Student: The target is excinuclease ABC subunit A from Gammaproteobacteria: MYDAHAAIERGLSEGILDGSVSFYFGDSEHPEVLEKMGPVQSNKKTNAFNKTDAEACEWAFLGAMKALQARAKQAGANAVINIKSNYRNKEVSDNNRFECGAGTLMAGTAIKGTLAKIR

The starting nanobody, numbered sequentially along its chain, is: EVQLVESGGGQVETGGSLRLSCQASGSLDGLRLMAWFRQRPGKEREFVATIRISDGETTYGSSVKGRFTISRDNAKSTVYLQMNSLKPEDTAVYYCYAYGTGPRSWGQGTQVTVSS

Predicted structure:
Amino acid sequence: MYDAHAAIERGLSEGILDGSVSFYFGDSEHPEVLEKMGPVQSNKKTNAFNKTDAEACEWAFLGAMKALQARAKQAGANAVINIKSNYRNKEVSDNNRFECGAGTLMAGTAIKGTLAKIR
Amino acid sequence: EVQLVESGGGQVETGGSLRLSCQASGSLDGLRLMAWFRQRPGKEREFVATIRISDGETTYGSSVKGRFTISRDNAKSTVYLQMNSLKPEDTAVYYCYAYGTGPRSWGQGTQVTVSS
């Protein structure tokens, strides 16, 4: 399990994420949901060459989060709520962490959640 | 809930300097990062600078690196953006952003206009 908030901070620092879409993991408290706009998920892999397992997993996760950000923007959503890991079709819910598999050459993660407009 | 108030915007000539401030208030539990973003006319909002709360590590967008400096007053919940060698393309609304396990909040923005 890896720190989702540290990964999001890096995404913001790298300009991968722009803060227009808020991400809430597990059953974390979030502002009032005005409209649920359906399920969303993204599965991403990245090259693990010259990277620690943690770094490779962070980049795979940021790829998935960037995809969720884009999907939310297209739908007119400002949030993705109840985010959980779905790596190898095994759901894992954690309020602060994500699951990722890192091998010698590749790292991969899968995330899912619900698109929403929140107050 | 965290509230952010930007100040320090204004009009300045090319080559000039401005210093922006962002005062954070409210519940700061779980705050992890403070950042500046900007939105230039007709453009999407873009990353400018970040400062990590735990260790003060900073990052910068390529178009501002070497000219802009983000800093934080350790005694207060205030971050600054020192903008030097300003160019007309730096004209934008500058937004402060707070991220953490609790706070995820934008300021209302402050206008910076750089004239020829």

Tutor: All structures and outcomes here are computed rather than measured, so every statement about binding is a prediction.

Student: The first round is L33Y/T101A/R104H. The binder's Leu33 touches target Glu9 and Leu12, its Thr101 touches target His5, and its Arg104 meets target Tyr24 and hydrogen-bonds to the target's Phe23 backbone. What happens?

Tutor: Predicted binding is reduced. No reliable pose emerges to explain why. The starting design remains the template, the best so far, on which new edits are made.

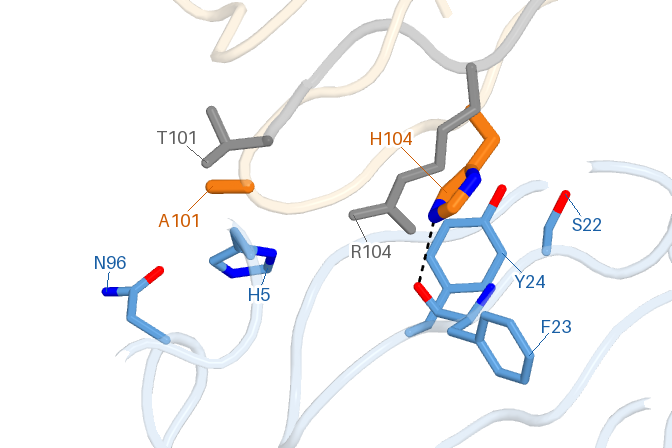
R104H and T101A near target His5, Phe23 and Tyr24, with old side chains gray, new ones orange and target residues blue. Each close-up shows one of several predicted models, with close polar atoms joined by dashes; a bond that most other predictions lack is treated as absent in the text.

Student: What about G30A/T101R/R104N? It changes the same CDR3 pair, plus Gly30 in CDR1, which has no stable contact.

Tutor: It ranks lower. Asn104 hydrogen-bonds to target Ser22 and binder Pro103 reaches target Tyr24, but Ala30 and Arg101 hold nothing steadily. These gains may not repay the contacts lost at target His5 and Phe23.

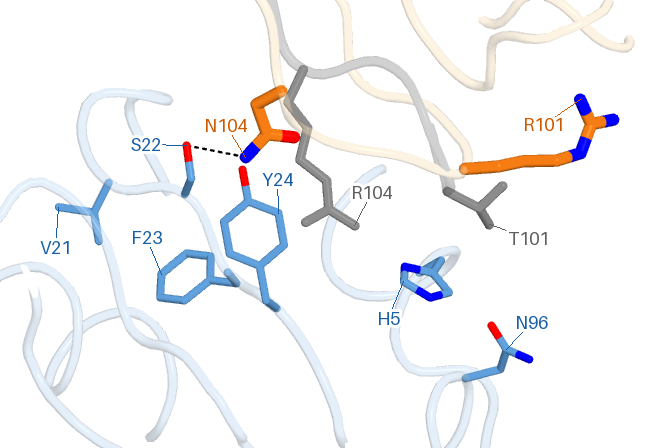
R104N and T101R beside target His5, Ser22, Phe23 and Tyr24.

Student: Next is R32Y/Y97Q/Y99V. Binder Arg32 forms salt bridges with target Asp3 and Glu9, Tyr97 touches target Leu12, and Tyr99 lies along the target helix, hydrogen-bonding to its His5.

Tutor: Predicted affinity is far lower, and the pose is uncertain. Removing charge pairing and aromatic packing together probably costs too much, though no edit is isolated.

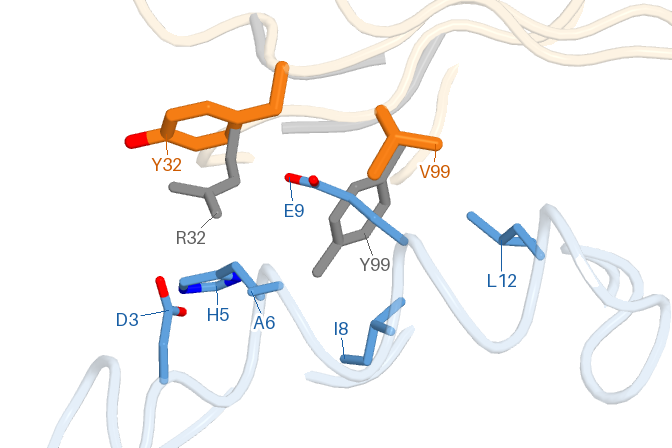
R32Y and Y99V, laid onto the template's pose, near target Asp3, His5, Glu9 and Leu12.

Student: And G56D/G100P/T101N? Neither binder glycine has a steady partner, while Thr101 rests on target His5.

Tutor: This is inferior by the score. Asn101 meets target Ser22 instead, Tyr99 leaves target Glu9, and Arg104 leaves target Phe23 and Tyr24. Proline's rigid backbone may reshape CDR3.

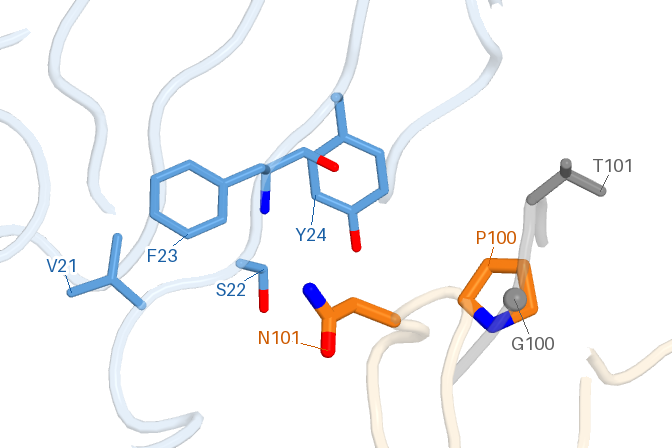
T101N and G100P near target Val21 through Tyr24, with the old binder laid onto the new pose.

Student: How does T50S/R104H fare? Thr50 in CDR2 touches and hydrogen-bonds to target Ser13, and Arg104 holds the target strand at Phe23 and Tyr24.

Tutor: It ranks higher and becomes the template. His104 keeps the backbone hydrogen bond and lies against target Ser22 and Tyr24. Ser50 has no steady contact, and binder Phe37 leaves target Asp18. The compact ring may suit the strand, or the smaller serine may ease the fit.

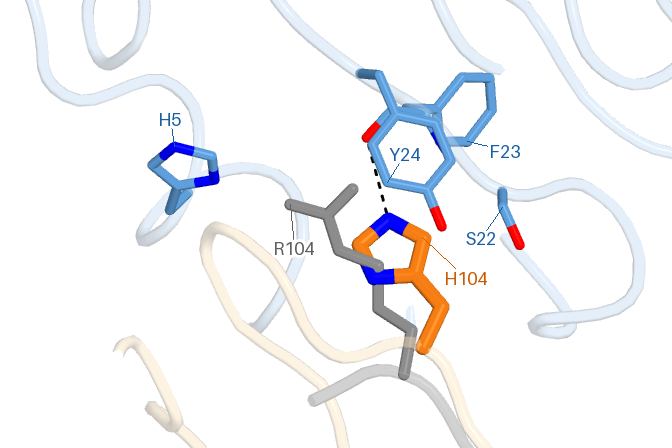
R104H beside target Ser22, Phe23 and Tyr24.

Student: Then comes R32N/L33S/T59V. Arg32 pairs with the target's acids, Leu33 touches target Glu9, and Thr59 in CDR2 touches target Ser13.

Tutor: Predicted binding is greatly reduced, with no dependable pose. Neutral asparagine cannot form salt bridges, which plausibly contributes.

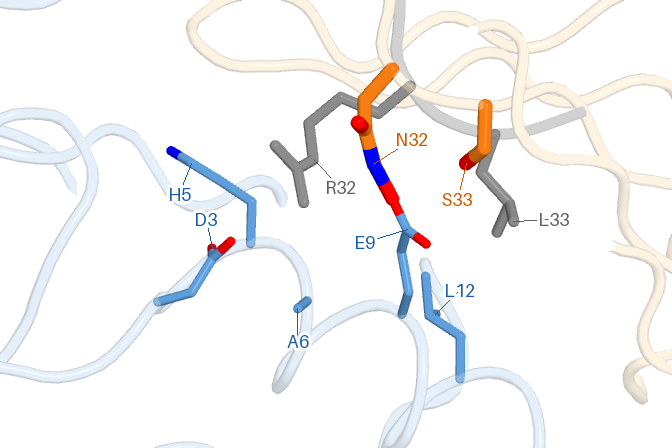
R32N and L33S near target Asp3, Glu9 and Leu12.

Student: What of S50T/G100A? Binder Ser50 has no regular partner, and Gly100 only grazes target His5.

Tutor: The variant ranks far lower. Thr50 regains target Ser13 and Phe37 regains target Asp18, but His104 loses target Phe23 and Tyr24, and Ala100 holds nothing. Even small additions of bulk may shift how the binder sits.

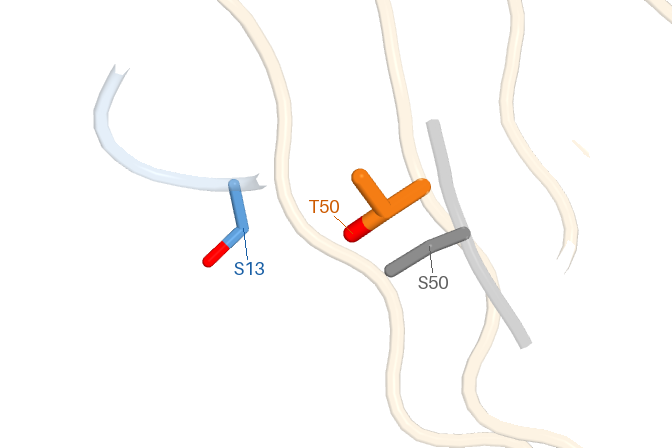
S50T beside target Ser13.

Student: In T101N/H104N, the old threonine touches target His5, and the histidine spans target Ser22 to Tyr24. What is the result?

Tutor: Predicted affinity is lower. Asn104 hydrogen-bonds to target Ser22, while Asn101 finds no lasting contact. That bond seems a poor exchange for the lost packing and backbone bond.

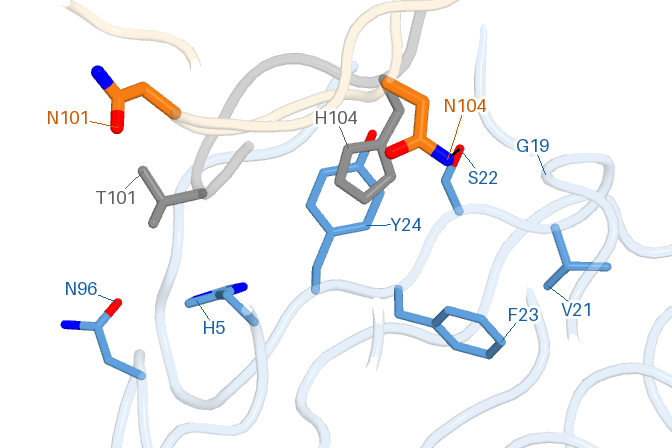
H104N and T101N near target His5, Ser22, Phe23 and Tyr24.

Student: And L33N/Y97V? Binder Leu33 sits against target Glu9, and Tyr97 against target Leu12 and Gly19.

Tutor: By the score it is far inferior. There is no trustworthy pose, but valine probably cannot cover the surface that tyrosine does, and asparagine offers less nonpolar packing than leucine.

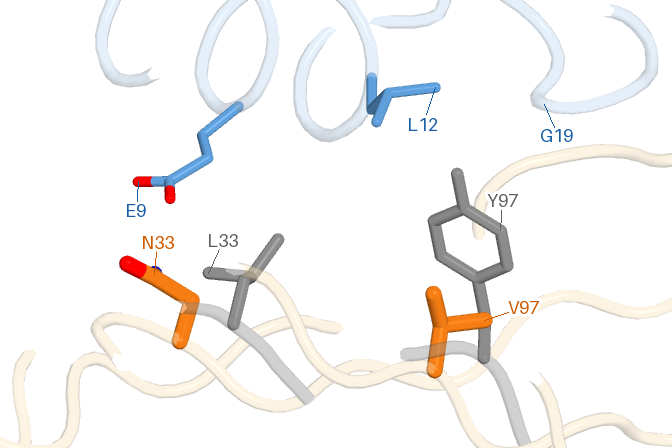
L33N and Y97V near target Glu9, Leu12 and Gly19.

Student: Next is L33Y/G100S/T101A. Leu33 touches target Glu9, while binder Gly100 brushes target His5 and binder Thr101 rests on it.

Tutor: Predicted binding is improved, making this the template. Tyr33 covers target Glu9 and Leu12 and hydrogen-bonds to the side chain and backbone of target Ser13, which binder Ser50 now bonds to as well. Ala101 keeps target His5, and Ser100 has no steady partner. Pro103 gains target Tyr24, while His104 loses target Phe23 and Tyr24 and Arg32 leaves target His5.

Tyrosine's ring and hydroxyl plausibly drive the gain. Yet the first round's variant also has Tyr33, Ala101 and His104, so their benefit appears to depend on binder Ser50, Ser100 or both.

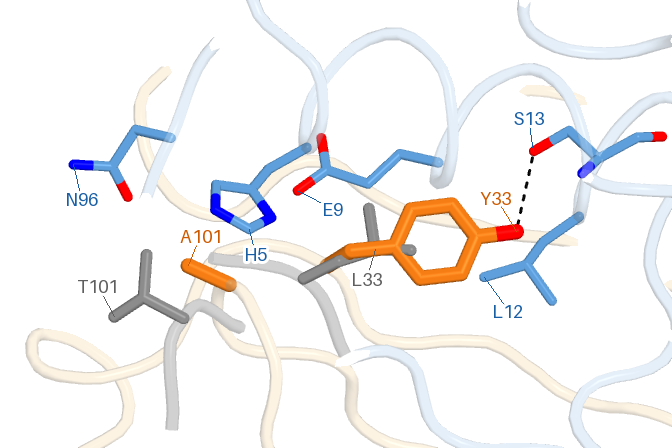
L33Y and T101A beside target His5, Glu9, Leu12 and Ser13.

Student: What about G102Y/H104L? Binder Gly102 skims target His5 and the strand, and His104 touches target Ser22.

Tutor: That ranks much lower. Neither new side chain settles on the target. Arg32 regains target His5, but binder Tyr97, Tyr99 and Pro103 lose target Gly19, Leu12 and Tyr24, respectively. CDR3 may need glycine's small size, histidine's polar ring or both.

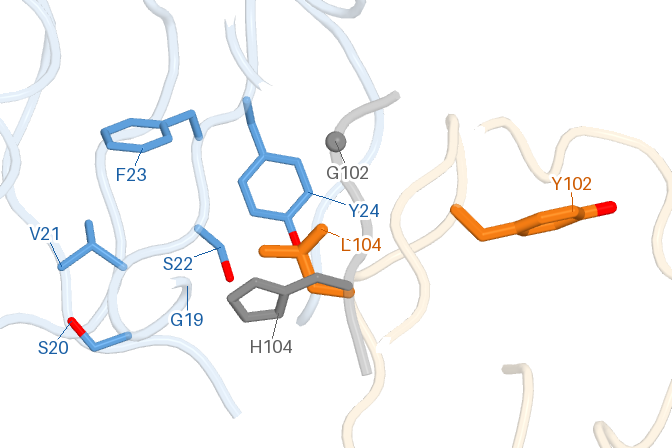
H104L and G102Y near target Gly19 through Tyr24.

Student: And D29S/Y33L/S50T? Binder Asp29 has no stable contact, while Tyr33 and Ser50 both hydrogen-bond to target Ser13.

Tutor: Predicted affinity is much lower. Thr50 still bonds to target Ser13, but Leu33 touches only target Glu9, Phe37 loses target Leu12, and Ser29 stays unengaged. Losing tyrosine's reach along the helix is a likely cause.

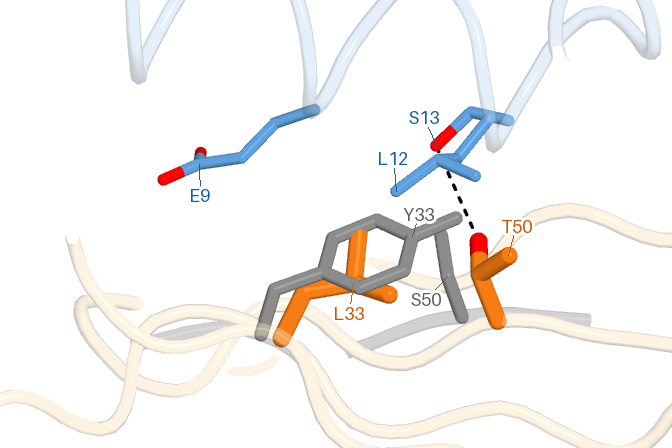
Y33L and S50T beside target Glu9, Leu12 and Ser13.

Student: How about R32Y/A101L/G102Q? Arg32 bridges to target Asp3 and Glu9, Ala101 touches target His5, and Gly102 lightly meets the target strand.

Tutor: It is far inferior by the score and has no convincing pose. As with the earlier R32Y, the positive charge is gone, and larger CDR3 side chains may add crowding.

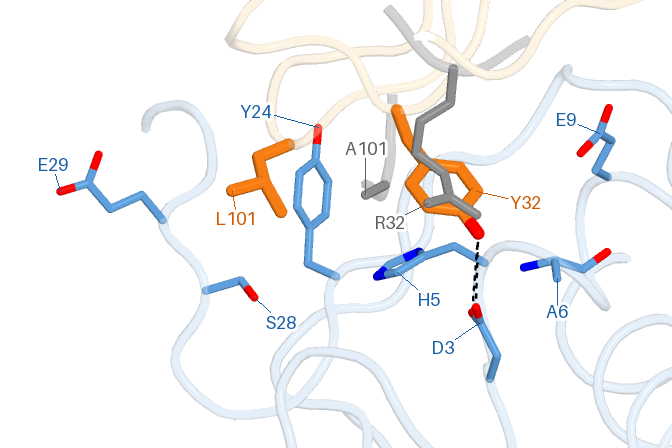
R32Y and A101L near target Asp3, His5, Glu9 and Tyr24.

Student: Then Y99R/A101D/G102W. Binder Tyr99 contacts target His5, Ile8, Glu9 and Leu12, while binder Ala101 and Gly102 sit by that same histidine.

Tutor: Predicted binding is sharply reduced. The pose is unresolved, so it is only an inference that the helix needs tyrosine's flat ring, with small residues next to it in CDR3.

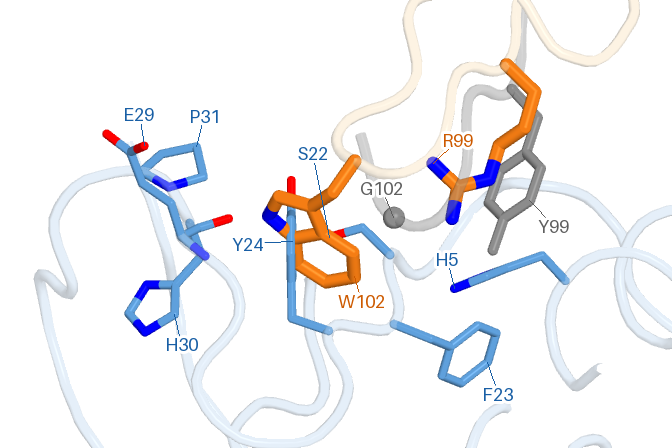
Y99R and G102W, laid onto the template's pose, near target His5, Phe23 and Tyr24.

Student: What does D29S/G30S/T59P do? Binder Asp29 and Gly30 lack steady partners, and Thr59 touches target Ser13.

Tutor: It is superior by the score and becomes the template. Pro59 still touches target Ser13, and neither serine engages. Binder Arg52 gains a salt bridge to target Glu9 and Arg32 regains target His5, though Tyr99 leaves target Leu12. The benefit may be indirect, through loop shape or removal of a negative charge facing an acidic target patch.

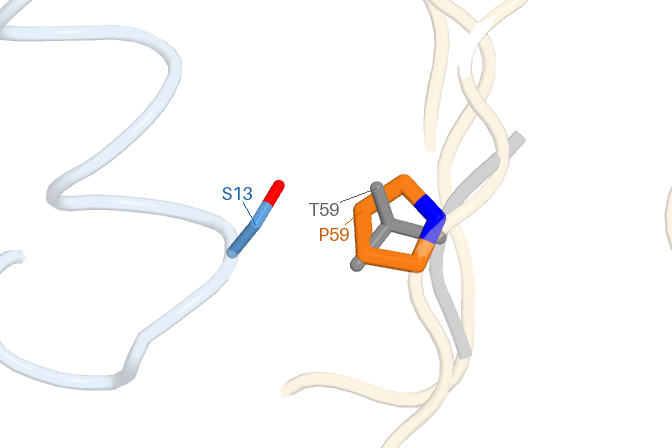
T59P beside target Ser13.

Student: And R52K/Y99H/P103R? Arg52 holds target Glu9 and the target's Ala6 backbone, Tyr99 hydrogen-bonds to target His5 and covers the helix, and Pro103 touches target Tyr24.

Tutor: This ranks far lower. Lys52 hardly reaches target Glu9. His99 bonds to that glutamate and touches target His5, but no longer target Ile8. New salt bridges join Arg103 to target Glu29 and binder Glu44 to target Lys73, though Glu44 also nears the like-charged target Asp18. These pairings apparently cannot replace the hold on the helix.

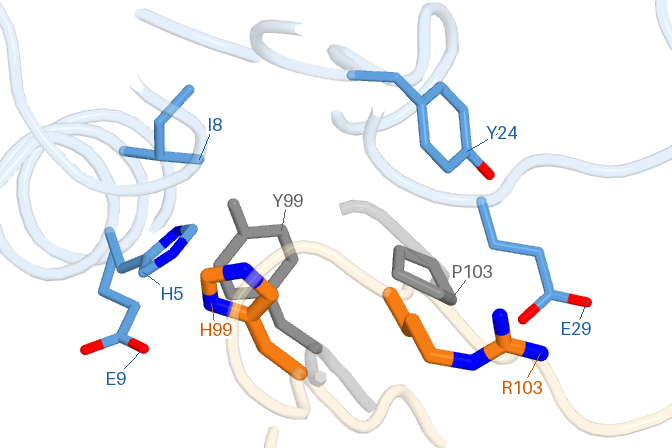
Y99H and P103R near target His5, Ile8, Glu9, Tyr24 and Glu29.

Student: Next, Y97F/Y99K/A101N. Tyr97 touches target Leu12 and Gly19, while binder Tyr99 and Ala101 share target His5.

Tutor: Predicted affinity is far lower, without a settled pose. Every replacement of Tyr99 accompanies a large drop, suggesting that it matters, although none is made alone.

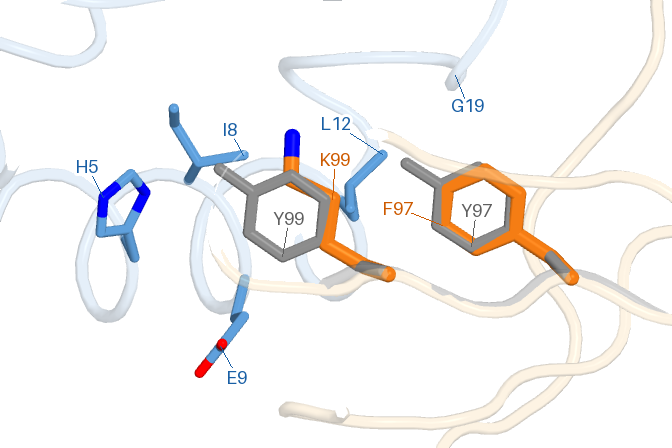
Y99K and Y97F, laid onto the template's pose, near target His5, Ile8, Leu12 and Gly19.

Student: What about Y33V/G102K/P103E? Tyr33 bonds to target Ser13, binder Gly102 grazes the strand, and Pro103 leans on target Tyr24.

Tutor: The score marks it as much inferior, and its placement is unclear. Valine cannot supply tyrosine's hydrogen bonds, and long charged side chains may fit poorly beside the strand.

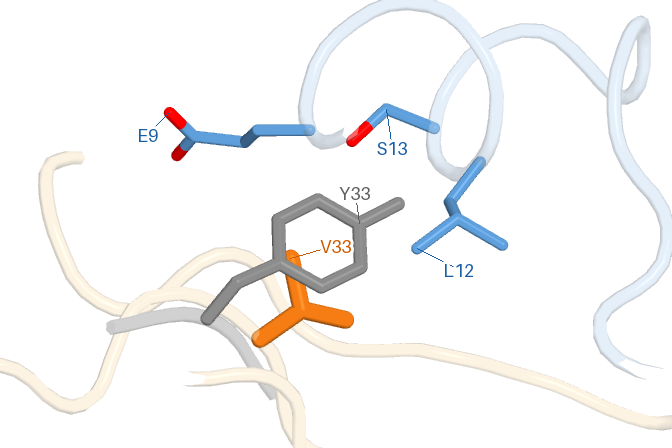
Y33V near target Glu9, Leu12 and Ser13.

Student: And Y33L/A101N/H104N? Tyr33 spans target Glu9, Leu12 and Ser13, Ala101 touches target His5, and His104 touches target Val21 and Ser22.

Tutor: Predicted binding is strongly reduced. Asn104 hydrogen-bonds to target Gly19, Val21 and Ser22, and Asn101 keeps target His5. However, Leu33 retains only target Glu9, and binder Phe37, Ser50 and Tyr99 lose helix contacts. Extra bonds along the strand seem unable to offset that.

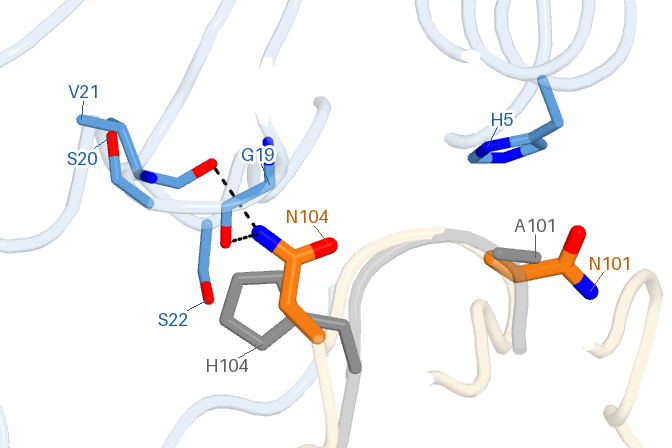
H104N and A101N near target His5, Gly19, Val21 and Ser22.

Student: Which design is best overall?

Tutor: The one carrying D29S/G30S/L33Y/T50S/T59P/G100S/T101A/R104H, which ranks far higher than the start and has a confidently predicted interface: EVQLVESGGGQVETGGSLRLSCQASGSLSSLRYMAWFRQRPGKEREFVASIRISDGETPYGSSVKGRFTISRDNAKSTVYLQMNSLKPEDTAVYYCYAYSAGPHSWGQGTQVTVSS

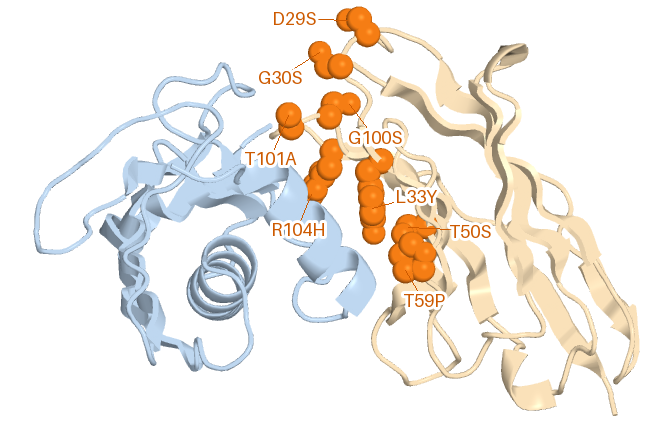
The whole final complex, with the target pale blue, the binder pale orange and side chains that differ from the start as orange spheres.

Student: What does this target want from a binder?

Tutor: The predictions favor a close hold on its helix. That means arginines at binder positions 32 and 52 for the acidic patch of target Asp3 and Glu9, and tyrosines at 33, 97 and 99, whose rings cover the helix, with hydrogen bonds to target His5 and Ser13. Binder Phe37, Phe47, Ser50 and Pro59 surround target Leu12 and Ser13, while binder Trp106 bonds to the backbone of target Gly19.

In CDR3, they favor small residues at 100 to 102, followed by Pro103 and His104 against the target strand. They disfavor removing those arginines or tyrosines, enlarging Gly102, or trading helix contacts for polar contacts elsewhere. Since the edits come in groups, these preferences are best read as a combination.